# A minibinder at the surface of adenylate kinase

We begin with a 68-residue minibinder, two helices joined by a long loop, with all three parts resting against an adenylate kinase family enzyme from Microbacteriaceae.

Here is the target: MLGPTDTLPRAPRRILIAGVSGAGKSTLAIQLASRLGIPYTDIDALYHGPNWTRREEFYADVDAMIGGPAWVTEWQYRSVRPRLAARADILVWLDFPIRVWMPRLVRRRVQRRRGAEVLWAGNVEAPLWHLLTGRDHVLAWTVRTHRDYRTLILELENAAPRLQVVRLRTPREVELWLRRLPAQAAD

And here is the starting design: MSKRTRRILIVAAFAAAFLASYIEAKRNGITYDYPGSEGGEVSPDEVLADMIDFLIELAEDLEEADRQ

Every structure and outcome we discuss comes from comparing computed predictions, not from measurement.

On the binder's first helix, F14 and F18 lie against target M102 and L132. The loop passes over target R135 and W141 and reaches the segment from Y77 to S79. The second helix sets F54 among hydrophobic target side chains, while its acidic D50, D53 and D61 pair with target R144, R147 and R99, respectively. We build each mutant on the best design so far and compare the two.

## The second helix and the loop leading into it

Our first mutant combines D50N and F54L. It seems that this pair, placed in the starting design, is unfavorable to predicted binding. Binder D50 normally forms a salt bridge with target R144, and F54 nestles against target I98, L139 and V143. The mutant cannot be placed reliably, so we can only suspect the missing charge, the smaller hydrophobic side chain, or both.

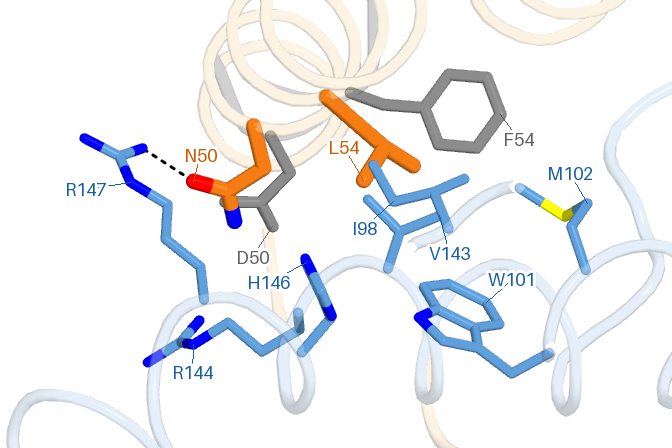
D50N and F54L, with old side chains in gray and new ones in orange, beside target I98, V143 and R144 in blue. In every panel, a dashed line is a polar contact in that particular model; the text goes by what most predictions agree on, which may be fewer bonds.

Next is M51S, which leaves the modelled interaction essentially undisturbed. The methionine lies against target H137 and A140, whereas serine only grazes A140. Apparently those methionine contacts contribute little here. With nothing gained, we keep M51.

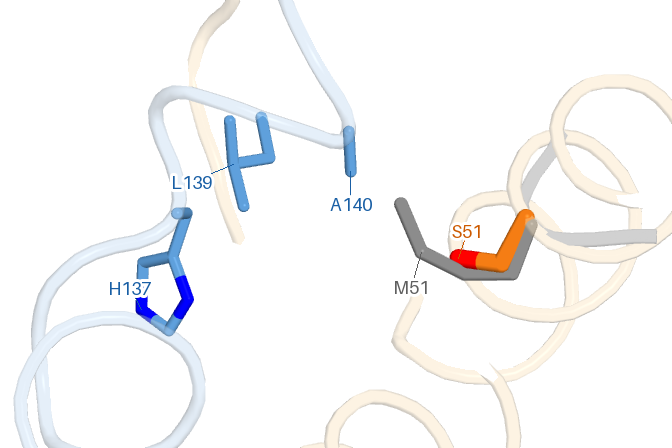
M51S beside target H137, L139 and A140.

Now take E38D with D61I. Our comment on this prediction: the pair seems to hurt binding. Binder E38 hydrogen-bonds to target R78 and S79, and D61 holds target R99 by both charge and backbone. Aspartate has a shorter reach, and isoleucine has no polar side chain to offer. Either could matter, but the mutant's position is too uncertain to tell.

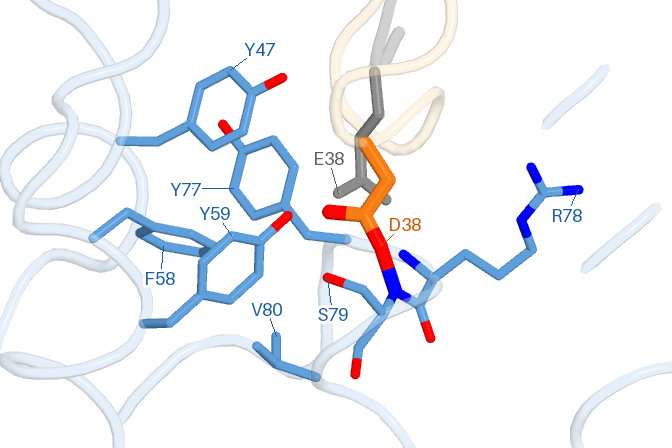
E38D near target Y77, R78 and S79.

What about E38Q with L58A? Together they seem unfavorable to computed binding. Glutamine removes the negative charge near target R78, while alanine trims away most of the side chain that meets target I98. Again we have no trustworthy pose, and we cannot divide the blame.

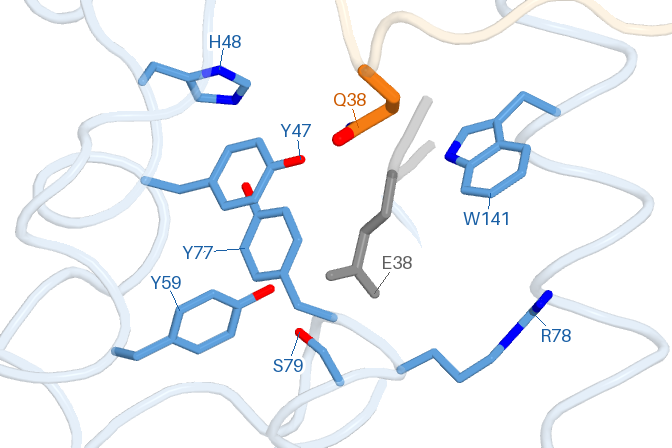
E38Q, laid onto the earlier design's pose, near target Y77, R78 and S79.

Due to the next pair, E46Y and D61N, the predicted interaction is severely undermined. Binder E46 only brushes target R144, whereas D61 has a salt bridge to target R99. That makes the loss of charge at 61 a tempting explanation, but the new contacts are uncertain, and the bulky tyrosine may share responsibility.

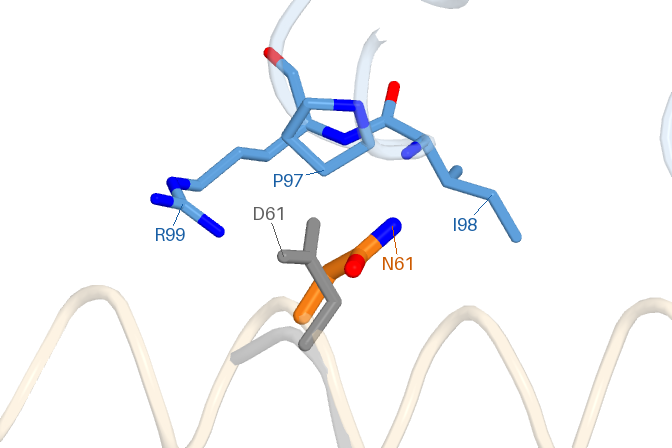
D61N, laid onto the earlier design's pose, beside target P97, I98 and R99.

Then comes F54R alone, and the verdict is that it seems to hurt predicted binding. Phenylalanine faces the nonpolar patch of target I98, L139 and V143. No dependable arrangement emerges for arginine, but a positive charge would plausibly fit poorly there, especially with target R144 and R147 nearby. Our starting design remains the best so far.

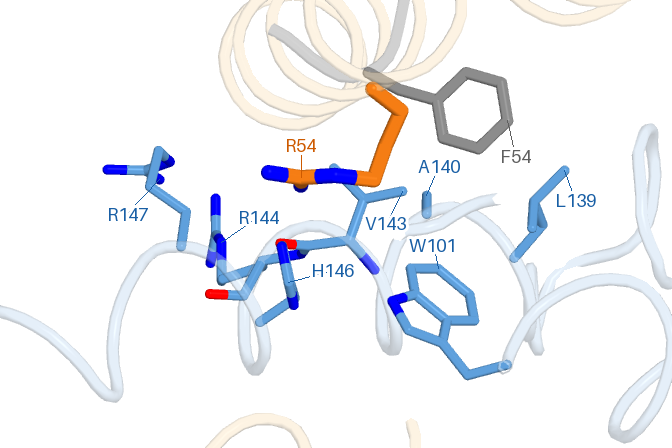
F54R, laid onto the earlier design's pose, near target L139, V143, R144 and R147.

In the loop, it seems that S37D is strongly favorable to predicted binding. Serine rests against target W141. Aspartate instead settles against target Y47, Y77 and R78, hydrogen-bonding to the backbone of R78 and S79 and to the S79 side chain. Meanwhile binder E38 gains a salt bridge to target R81, although P35 loses its backbone hydrogen bond to target W141. A carboxylate is a good acceptor for backbone NH and hydroxyl groups, so D37 probably anchors the loop while freeing its neighbor to meet the arginine. We carry S37D forward.

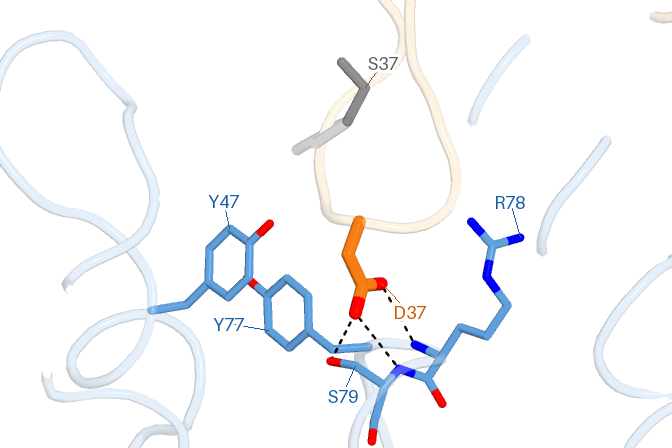
S37D, with the old binder laid onto the new pose, among target Y47, Y77, R78 and S79.

## Along the face of the second helix

With D61E, the modelled interaction is reinforced. Aspartate engages only target R99. Glutamate preserves that salt bridge and backbone hydrogen bond, lies against target P97 and I98, and also bonds to the I98 backbone. The charge is unchanged, so the benefit likely comes from the reach of an extra methylene group. D61E joins S37D in the best design so far.

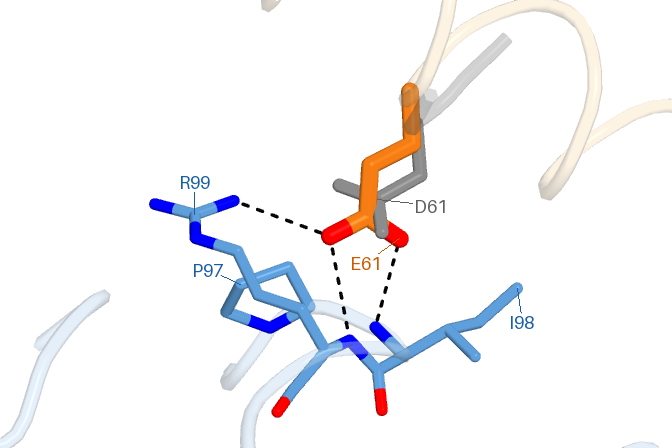
D61E beside target P97, I98 and R99.

We return to position 51 with M51K, and our note reads: seems to hurt predicted binding. Methionine now touches target H137, L139 and A140; lysine merely skims T133 and A140, and binder D33 loses its backbone hydrogen bond to target R135. Since serine is tolerated in the starting design, lost packing is an incomplete explanation. More likely, a long, positively charged side chain is unwelcome here. M51 stays.

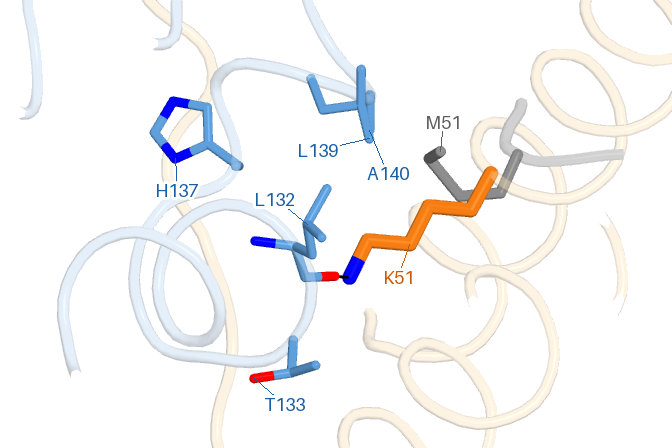
M51K near target T133, H137, L139 and A140.

It seems that E57D and E61Q, placed together in the best design so far, are highly unfavorable to computed binding. The shorter D57 still touches target I98 but loses the hydrogen bond to H146 and the salt bridge to R150. Q61 keeps its hydrogen bonds to the target backbone but cannot form a salt bridge with R99. Lost charge pairing is a plausible cause, though this mutant cannot tell us which site matters more. We keep both glutamates.

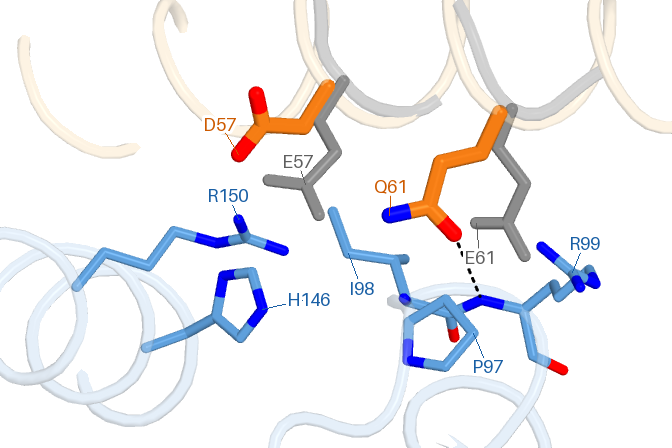
E57D and E61Q with target I98, R99, H146 and R150.

## The loop around target W141

Due to P35I and G36L together, the predicted interaction is badly undermined. Binder P35 rests on target W141. In the mutant, L36 takes over that contact and I35 only brushes target Y47, H48 and W52. Binder D37 gains a salt bridge to target R81 but loses its backbone hydrogen bond to Y47. Proline restricts a backbone and glycine permits unusual turns, so replacing both may spoil the loop's shape.

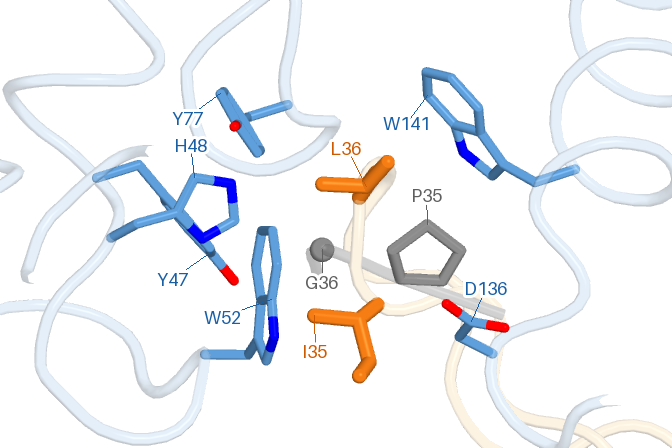
P35I and G36L near target Y47, H48, W52 and W141.

For P35D alone, the comment is that it seems to hurt modelled binding greatly. Aspartate leaves target W141 for Y77 and R78 and forms a salt bridge with R81. Those contacts sound attractive, but the whole binder shifts, separating its F18 from target L132 and its Y32 from target R135. I read this as further evidence that proline holds the loop in a useful shape.

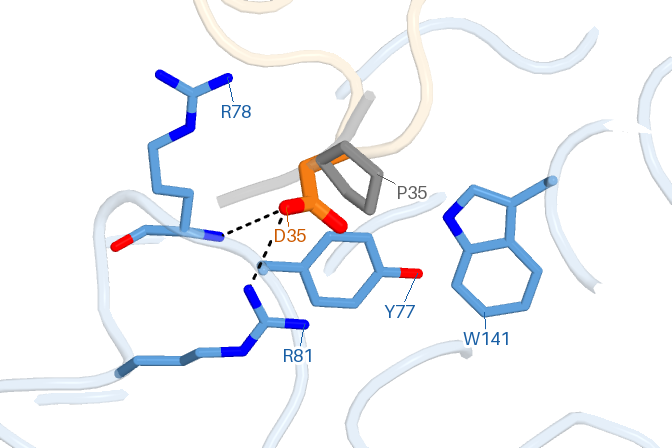
P35D, with the old binder laid onto the new pose, near target Y77, R78, R81 and W141.

Next, E38I appears very unfavorable to predicted binding. Glutamate pairs with target R81 and hydrogen-bonds to the Y77 backbone, while isoleucine retains only the contact with W141. The binder shifts again, and new salt bridges elsewhere do not compensate. This position probably needs a polar, preferably acidic, side chain. We carry none of these three loop mutants forward.

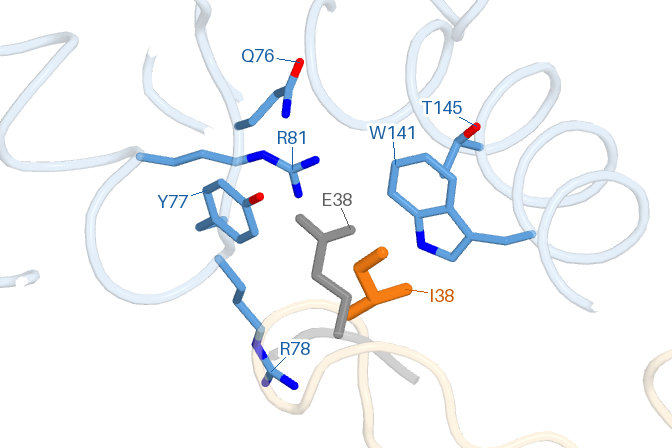
E38I beside target Y77, R78, R81 and W141.

## Across both helices and the loop

Now we combine F18I and D33N, and the computed interaction is reinforced. Phenylalanine lies against target L132 and L139, while isoleucine hardly reaches L132. N33 keeps the backbone hydrogen bond to target R135 but no longer presses against that residue; binder I30 now does. These contacts do not readily explain the gain, and neither mutation can claim it alone. Both enter the best design so far.

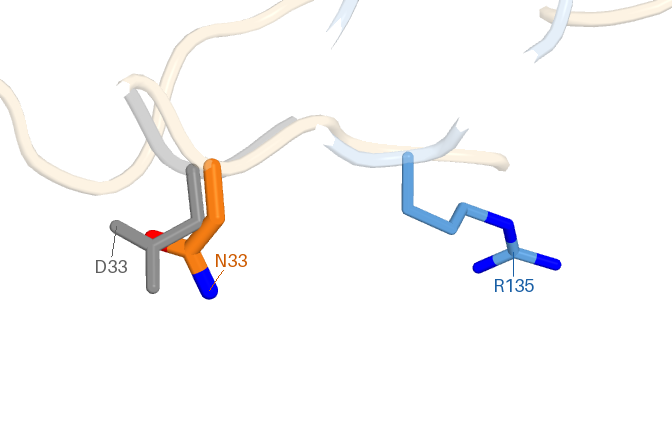
D33N beside target R135.

Our comment on E57Q: it seems not to matter for predicted binding. Glutamine stays against target I98 while giving up the hydrogen bond to H146 and the salt bridge to R150. Those links therefore look dispensable. This points toward position 61 in the earlier E57D and E61Q mutant, although aspartate at 57 could carry its own cost. We retain E57.

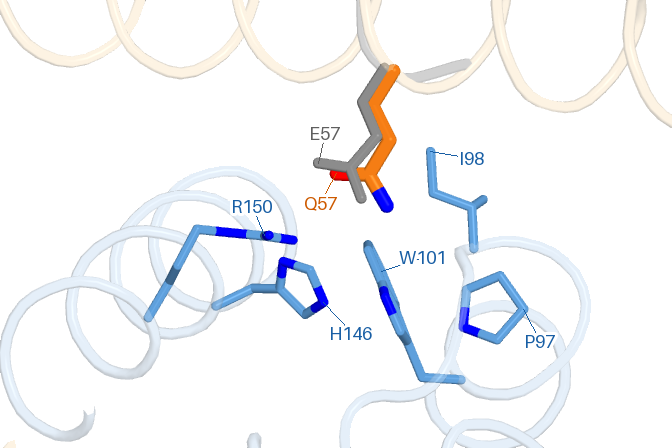
E57Q near target I98, H146 and R150.

It seems that I18F with D37Y is unfavorable to modelled binding. The restored phenylalanine meets target L139. Tyrosine rests on target W141, abandoning the aspartate's hydrogen bonds to R78 and S79, and the binder's first helix loses contact with target L128 and W129. That fits an anchoring role for D37, but we are also undoing half of a favorable pair, so the cause remains open. I18 and D37 stay.

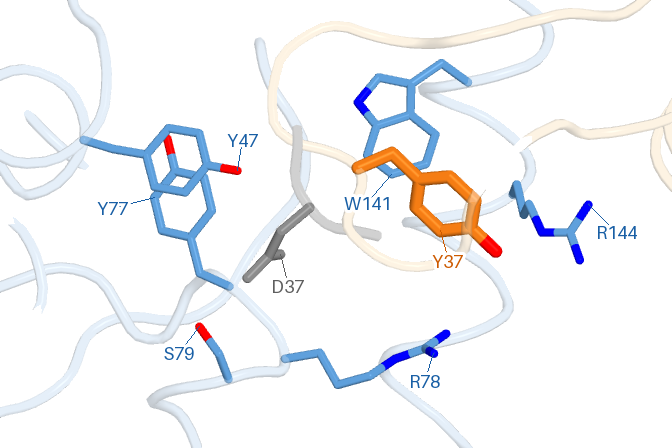
D37Y near target Y77, R78, S79 and W141.

With E60A, the predicted interaction is largely undisturbed. Neither glutamate nor alanine makes lasting contact with the target, which probably explains the tolerance. Binder E57 loses its hydrogen bond to target H146, again at no evident cost. We leave E60 in place.

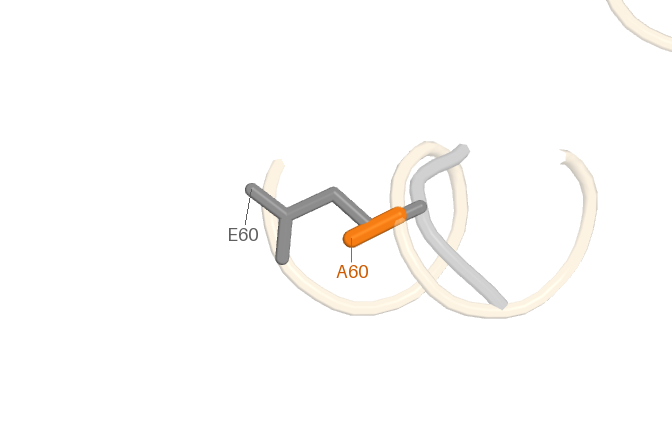
E60A, with no target residue close enough to be drawn.

For L58V, the verdict is that it seems to make little difference to computed binding. Leucine leans on target I98, and the shorter valine only just reaches it. Binder E61 also sits less closely against target R99, and E38 approaches the like-charged target D148. Snug packing at 58 appears to be optional, but with no gain we keep the leucine.

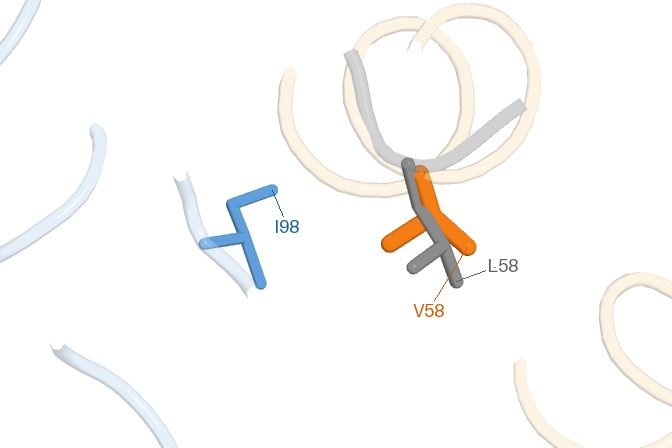
L58V beside target I98.

## The interface as a whole

The best design overall carries F18I, D33N, S37D and D61E. It is predicted to bind far better than the starting design, and its interface is modelled with confidence.

Here is its sequence: MSKRTRRILIVAAFAAAILASYIEAKRNGITYNYPGDEGGEVSPDEVLADMIDFLIELAEELEEADRQ

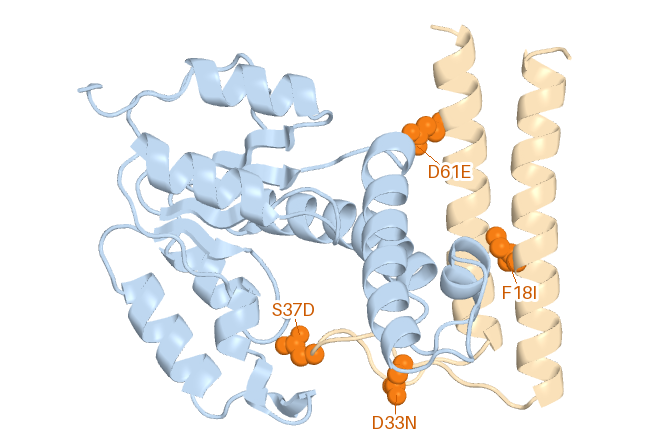
The whole final complex, with the target in pale blue, the binder in pale orange and the side chains changed by F18I, D33N, S37D and D61E as orange spheres.

So what does this target want from a binder? Above all, the predictions favor well-placed acidic side chains: aspartate at binder position 37 to hydrogen-bond with target R78 and S79, glutamate at 38 to pair with target R81, and glutamate at 61 to reach target I98 and R99. They also favor proline at 35 against target W141, and phenylalanine at 54 on the hydrophobic patch around target L139 and V143. Binder I18 and N33 are supported only as a pair, and the case for keeping G36 and D50 likewise rests on double mutants.

There appears to be room for serine at binder position 51, glutamine at 57, valine at 58 or alanine at 60, each taken singly. The predictions argue against putting positive charge at 51 or 54, replacing the loop's proline, or giving up the carboxylates at 37, 38 and 61.